Student: The target is the Required for excision 1-B domain-containing protein from Mollusca.

Target sequence: MTDSVSVTDNSFETTAVKLLQRFHLLQQERVETYTLFEEGFVAYLKGHPNYNFPLYRQLVHEITETFNKISTDIIVIKTRLNDDHQQNTVAGLVSKIQDQEQKKLETTVQHQISRQNELDHPDVPEHKEQSESHKEKLKEVVDKINDFLEELKYESEELYAEEEDESHVER

Starting nanobody, numbered sequentially: QLQLVESGGGLVQAGGSMRLSCAASGSIITDEIGWHRQAPGKQRELVAAIEFILTFYDDSVKGRFTISRDNTKNTVYLQMNSLKVEDTAVYYCARLRIIYGGEIYWGQGTQVTVSS

Structure prediction before any mutation:
């Protein structure tokens, strides 16, 4: 019986582990982008009642370009995990995270609308109720994303272990 | 597939009002959706758009046209008041999706004719 011999992998950025590392960096960039989005929205609201629409529109343009780039790169990562590395469960979790990220953006915008309505119409208590409801929904969506990220960590543990064993055998 | 269906066009006398609808498949809250128009012999021009919390109006329609969004029906409306003969055009709805690659989708257009 012939024992297998480890072969040095000359392909960088082609392993499942490297694809997952890139996914996590993209998720970190997405979180940082949401921070910039919130900071810019708060600054925009401080202009009430004379909002600086052109400046905020430029921010929104930059934010959406960044989100689009992140999403495009994640779609490629998911496809490569599924098609090139036969990691169907891991790729499925990435898809579930993308679904929740769409809901996160939707809820974020709904929350912004209600926050501006509160400022513009302080005598309408329903706006505050809507704002609180959207804030709570946003927390729920973020909790789901974190749950899927924990599942992803669990399901990918064998990949990290297998890559470590292959490197160890090569010694 | 993403689809946009415009409706509400027709013939109206100058000074009258008309409401256009653009029904979309799927959630629209994160999209940029706009109304464009093309008069005979002219280039298509942006009339009004809604993007997140922001609305835009061309100077020629400010104070007369109002864009709005109904997220439960995934529909964008253009309320057109104080219509002028110069508003006569084919009106097109356009949708830009952010998360899924930034593609632009166009409706088939609806004719608005304002008679003097």
């Amino acid at each position: 019986m012939t024992d297998s011999v480890s072969v040095t992998d000359n392909s960088f950025e082609t392993t499942a582990v490297k694809l997952l590392q890139r996914f996590h960096l993209l998720q970190q960039e997405r979180v940082e982008t949401y921070t910039l989005f919130e900071e810019g929205f708060v600054a925009y609201l401080k202009g009430h009642p004379n909002y600086n629409f052109p400046l905020y529109r430029q921010l929104v343009h930059e934010i959406t370009e960044t989100f689009n780039k992140i999403s495009t790169d994640i779609i490629v990562i998911k496809t490569r995990l599924n098609d090139d590395h036969q990691q169907n469960t891991v790729a499925g979790l990435v898809s579930k995270i993308q679904d929740q990220e769409q809901k996160k953006l939707e809820t974020t915008v709904q929350h912004q609308i209600s926050r501006q309505n509160e400022l513009d119409h302080p005598d309408v208590p329903e706006h505050k109720e809507q704002s609180e409801s959207h804030k709570e929904k946003l927390k729920e969506v973020v909790d789901k994303i974190n749950d899927f990220l924990e599942e992803l960590k669990y399901e990918s543990e064998e990949l990290y272990a297998e890559e470590e064993d292959e490197s160890h055998v090569e010694r | 597939q993403l689809q946009l269906v415009e409706s509400g066009g027709g013939l109206v006398q100058a000074g009258g009002s008309m409401r256009l609808s653009c029904a979309a498949s799927g959630s629209i809250i994160t999209d940029e959706i706009g109304w464009h128009r093309q008069a005979p012999g002219k280039q298509r021009e942006l009339v009004a758009a809604i993007e997140f919390i922001l609305t835009f109006y061309d100077d020629s329609v400010k104070g007369r046209f109002t864009i709005s969004r109904d997220n439960t029906k995934n529909t964008v409306y253009l309320q057109m008041n104080s219509l002028k003969v110069e508003d006569t055009a084919v009106y097109y709805c356009a949708r830009l999706r952010i998360i899924y690659g930034g593609e632009i989708y166009w409706g088939q257009g609806t004719q608005v004719t304002v008679s003097s």

All structures and binding effects here are computed predictions, not measurements.

Would you expect R97A, in the binder's CDR3, to destabilise the complex?

Tutor: Yes, the complex is predicted to be destabilised. Alanine removes a long, positively charged side chain, but neither design has a reliable placement on the target, so contacts cannot explain the loss. The starting design remains the baseline.

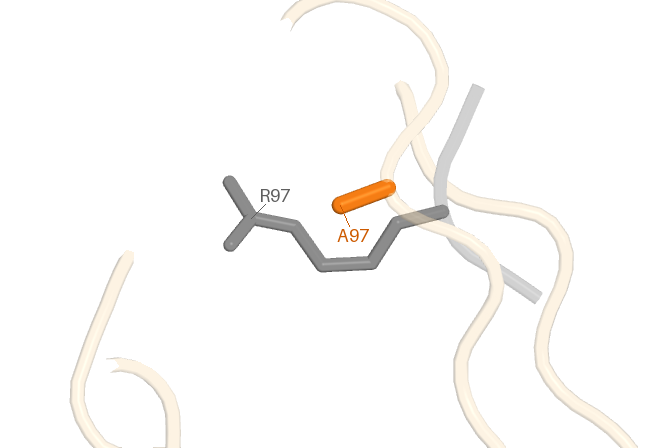
R97A, with the old side chain gray and the new one orange; target residues are blue in close-ups, but none is near enough here. Each close-up shows one of several predicted models, with close polar atoms joined by dashes; a bond that most other predictions lack is treated as absent in the text.

Student: Could I29P in CDR1, with I99R in CDR3, boost predicted affinity?

Tutor: No, the pair is predicted to reduce binding. Proline restricts the backbone, and arginine puts a charge in place of a hydrophobic side chain. The binding geometry is still uncertain, and neither change can be singled out.

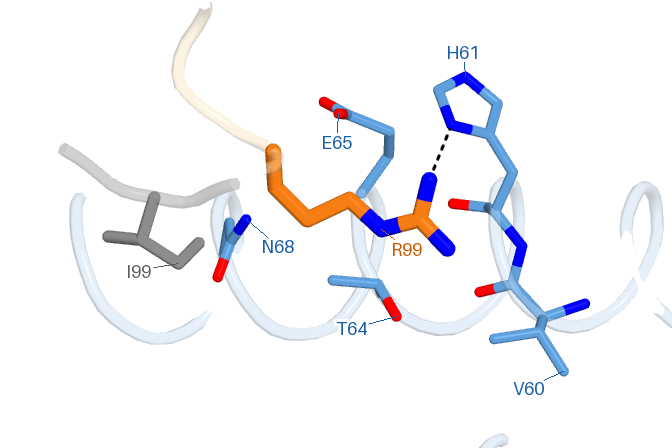
I99R, with the old binder laid onto the new pose, near target V60, H61, T64, E65 and N68.

Student: Can I99L with G102D, both in CDR3, be regarded as beneficial?

Tutor: No, they are predicted to be detrimental. Leucine alters the side chain's branching, while aspartate adds charge where there was a flexible glycine. There are no dependable contacts to show which matters.

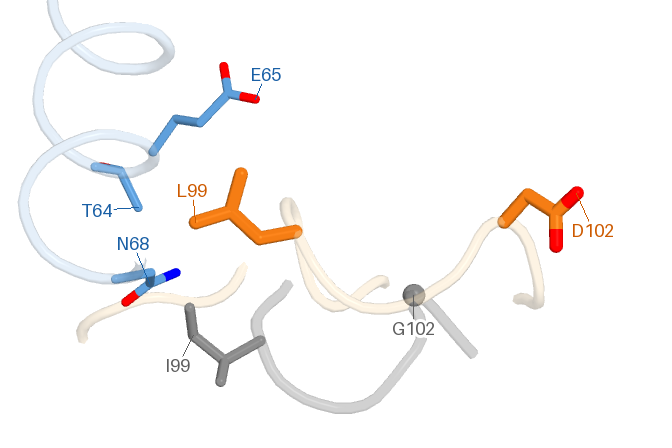
I99L and G102D, with the old binder laid onto the new pose, near target T64, E65 and N68.

Student: Is L54I in CDR2, with G102L in CDR3, likely to hurt the interaction?

Tutor: Yes, the pair is expected to hurt it. One change reshapes a hydrophobic side chain and the other adds bulk, but with the binder's position unresolved, the cause is unclear. The baseline stays.

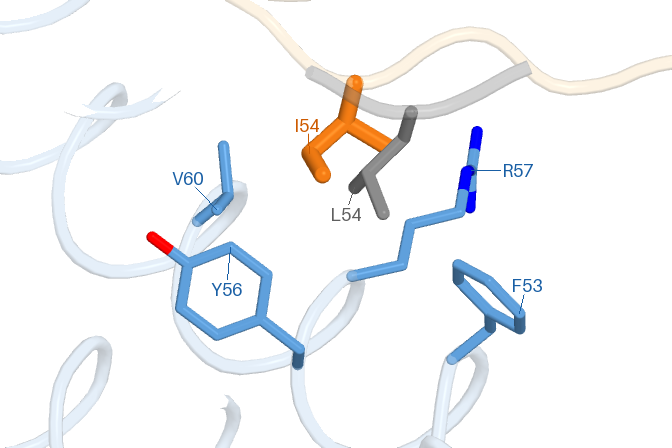
L54I beside target F53, Y56, R57 and V60.

Student: Does I104T, in CDR3, favour binding or disfavour it?

Tutor: It is predicted to favour it, and this design becomes the baseline. The binder now has a credible placement, yet its T104 makes no lasting contact with the target. The smaller, polar side chain may act indirectly, through the loop's shape.

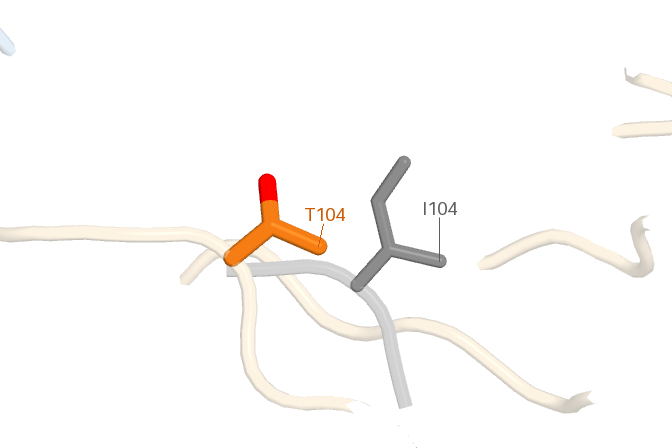
I104T, with no target residue close enough to draw.

Student: Would you expect I99F to destabilise this new complex?

Tutor: Yes, the modelled complex is destabilised. In the baseline, binder I99 rests against target E101, Q102 and L105, and its backbone hydrogen-bonds to target S71 and Q98. With phenylalanine the placement becomes uncertain, so perhaps the ring is hard to accommodate in this particular design.

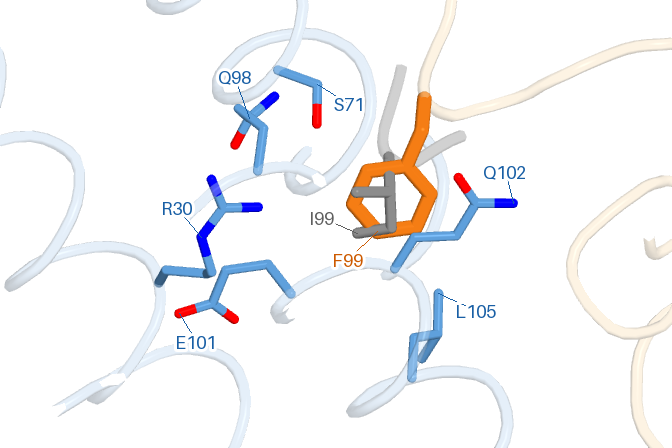
I99F among target R30, S71, Q98, E101, Q102 and L105.

Student: Could R97A boost predicted binding with T104 present?

Tutor: No, it is expected to reduce binding sharply. Binder R97 only grazes target N68, yet the alanine design has no well-defined placement. So faint a contact does not explain so large a loss.

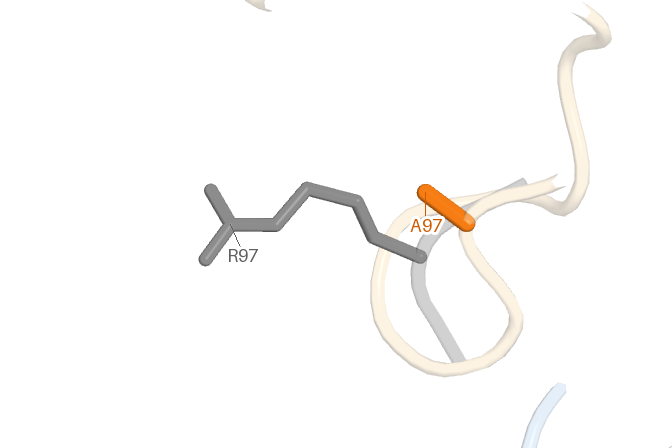
R97A, with no target residue within drawing range.

Student: Can F56N, in CDR2, be regarded as beneficial?

Tutor: No, it is predicted to make little difference, and it is not kept. Binder F56 has no consistent partner, whereas asparagine brushes target R57, and the binder's T55 backbone gains a hydrogen bond to that arginine. Meanwhile, binder F52 loses its packing against target T64, and hydrogen bonds from binder I99 to target S71 and binder Y100 to target D99 disappear. Gains and losses may cancel.

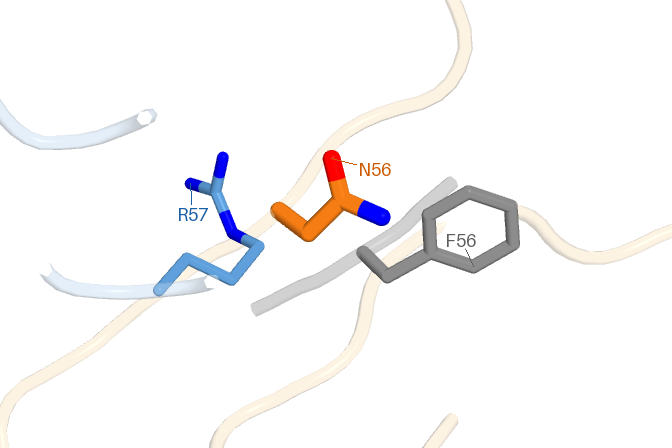
F56N beside target R57.

Student: Is I99R alone likely to hurt the interaction?

Tutor: Yes, it is predicted to hurt it badly. The isoleucine's packing and backbone hydrogen bonds give way to an unresolved arrangement. A long, charged side chain plausibly suits the surface around target L105 poorly, despite the acidic E101 nearby.

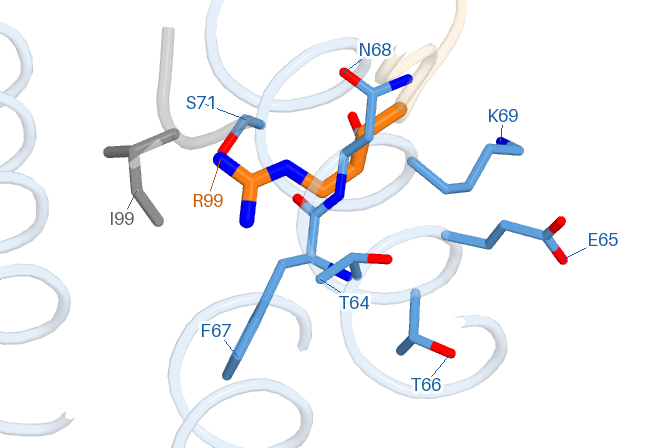
I99R, laid onto the earlier design's pose, near target T64, F67, N68 and S71.

Student: Does I99F with its CDR3 neighbour Y100R favour binding or disfavour it?

Tutor: The pair is expected to disfavour it. Binder Y100 hydrogen-bonds to target D99 and lies against target Q102. Arginine could in principle pair with that aspartate, but no trustworthy geometry emerges. I99F alone is already unfavourable on this baseline, so the share due to Y100R is unclear.

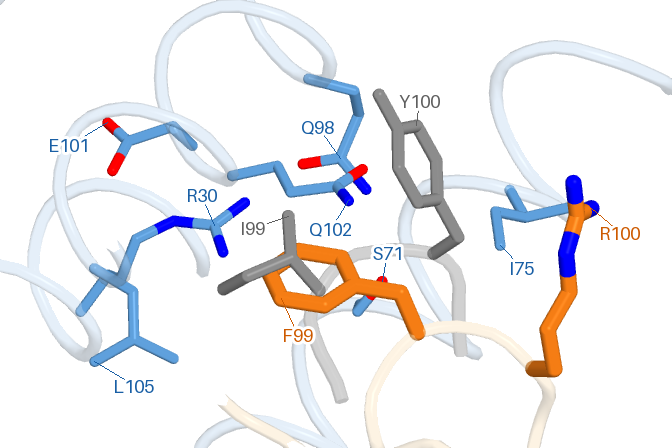
I99F and Y100R among target R30, S71, I75, Q98, E101, Q102 and L105.

Student: Would you expect E32P, in CDR1, to destabilise the complex?

Tutor: No, the modelled complex is greatly stabilised, and E32P joins I104T in the baseline. The glutamate has no persistent target contact, whereas proline sits against target T64. Binder I98 also gains packing with target N68, although binder E51 and F52 lose theirs with T64. Proline may help by presenting a compact nonpolar surface, stiffening the loop or removing an unhelpful charge.

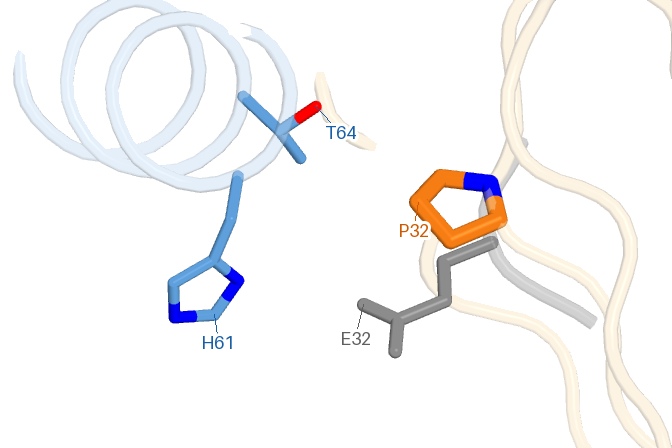
E32P beside target H61 and T64.

Student: Could P32K with I99H boost predicted affinity?

Tutor: No, they are expected to reduce it greatly. Lysine gives up proline's contact with target T64. Histidine still meets target Q102 and L105 and hydrogen-bonds to S71, but the backbone bond to target Q98 is gone. Binder I98 also loses its packing with target N68 and its backbone bond to S71. Both loops seem disturbed, and either change could be responsible.

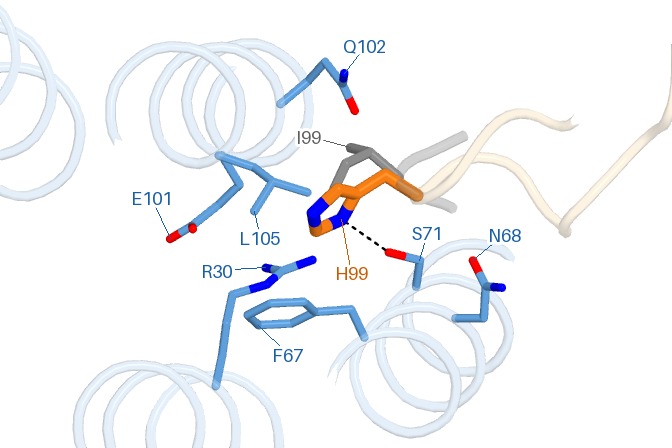
I99H among target R30, F67, N68, S71, E101, Q102 and L105.

Student: Can S27T in CDR1, with I98V in CDR3, be regarded as beneficial?

Tutor: No, they are predicted to be strongly detrimental. Binder S27 hydrogen-bonds to target E106, while binder I98 nestles among target T64, F67, N68 and L105, its backbone bonded to S71. One change adds a methyl group and the other removes one, yet the binder can no longer be placed reliably. At least one site may need a close fit.

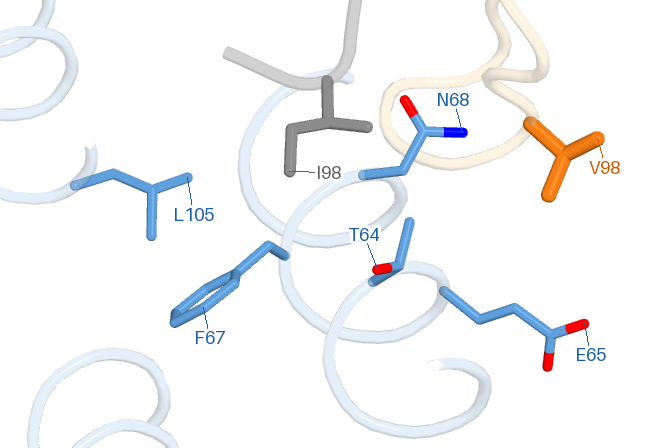
I98V, laid onto the earlier design's pose, near target T64, E65, F67, N68 and L105.

Student: Is L54K, in CDR2, likely to hurt the interaction?

Tutor: Yes, it is predicted to hurt it severely. Binder L54 lies against target Y56, R57 and V60, and the lysine design finds no clear position. Lysine probably matches this largely hydrophobic patch poorly, and it would bring positive charge near the arginine.

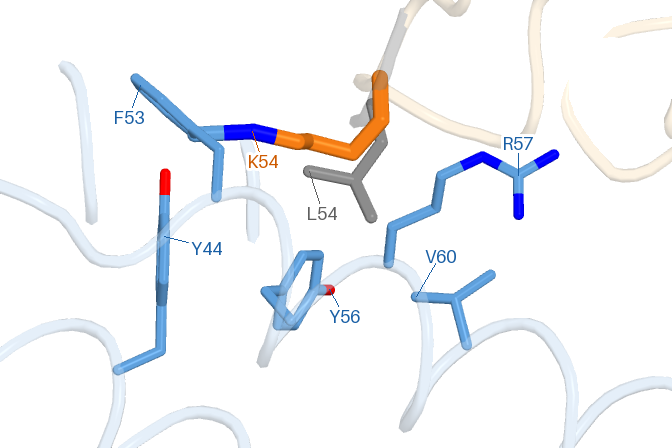
L54K among target Y44, F53, Y56, R57 and V60.

Student: Does combining F56N and I99F favour binding or disfavour it?

Tutor: It is predicted to favour it, and both enter the baseline. Binder N56 packs against target R57, which F56 only skims. Binder F99 contacts target E101 as well as Q102 and L105, though without isoleucine's backbone hydrogen bonds. Also lost are the hydrogen bonds from binder T30 to target Q102 and binder Y100 to target D99, and binder I98's packing with target L105.

Before P32 is present, F56N alone looks neutral and I99F unfavourable. The proline may alter how they fit, or they may cooperate, so neither earns the credit alone.

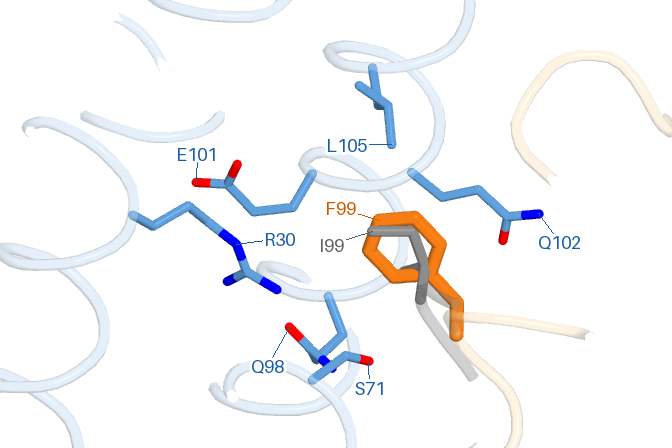
I99F surrounded by target R30, S71, Q98, E101, Q102 and L105.

Student: Would you expect R97A to destabilise the complex on this baseline?

Tutor: No, the complex is predicted to be stabilised, and the change is kept. Arginine and alanine both make only glancing contact with target N68, so contacts do not explain the gain. Since the same change is unfavourable on earlier baselines, its effect seems to depend on the surrounding loops.

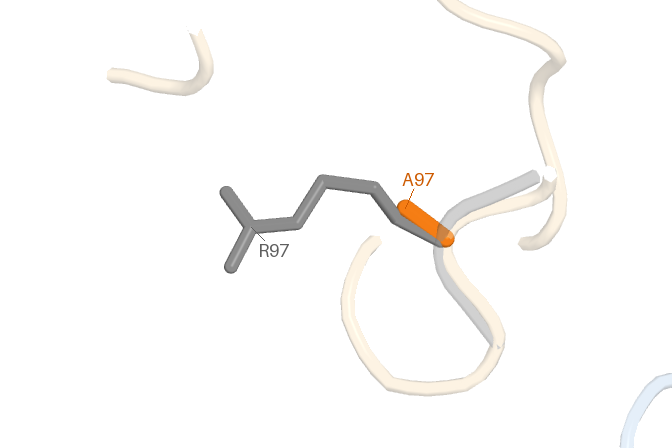
R97A, with no target residue near enough to show.

Student: Which design is best overall?

Tutor: The one carrying E32P, F56N, R97A, I99F and I104T, which is predicted to bind far better than the start, with a confidently modelled interface.

Its sequence is: QLQLVESGGGLVQAGGSMRLSCAASGSIITDPIGWHRQAPGKQRELVAAIEFILTNYDDSVKGRFTISRDNTKNTVYLQMNSLKVEDTAVYYCARLAIFYGGETYWGQGTQVTVSS

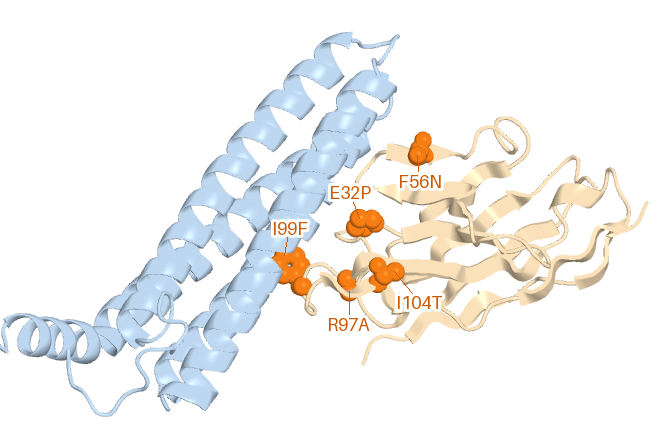
The whole final complex, with the target pale blue, the binder pale orange and side chains that differ from the start as orange spheres.

Student: What does this target want from a binder?

Tutor: The predictions favour hydrophobic side chains in CDR2. Binder F52 covers target F37, V60, T64, L105 and V109; binder I53 meets target F41, Y44 and Y56; and binder L54 meets target F53, Y56, R57 and V60. Polar residues flank them, with binder E51 hydrogen-bonding to target T64, and the binder's T55 backbone and N56 engaging target R57.

In CDR1, they favour a small hydroxyl side chain at 27 for target E106, I29 and T30 packing nearby, and proline at 32 against target T64. In CDR3, they favour L96 against target N68, I98 against target F67 and N68 with its backbone bonded to S71, and a hydrophobic residue at 99 beside target L105.

They argue against positive charge at binder positions 54 and 99, and against the pairs S27T with I98V and P32K with I99H. Binder F99 and A97 are favoured only alongside the other retained changes, so a change that fails on one baseline can be worth revisiting on another.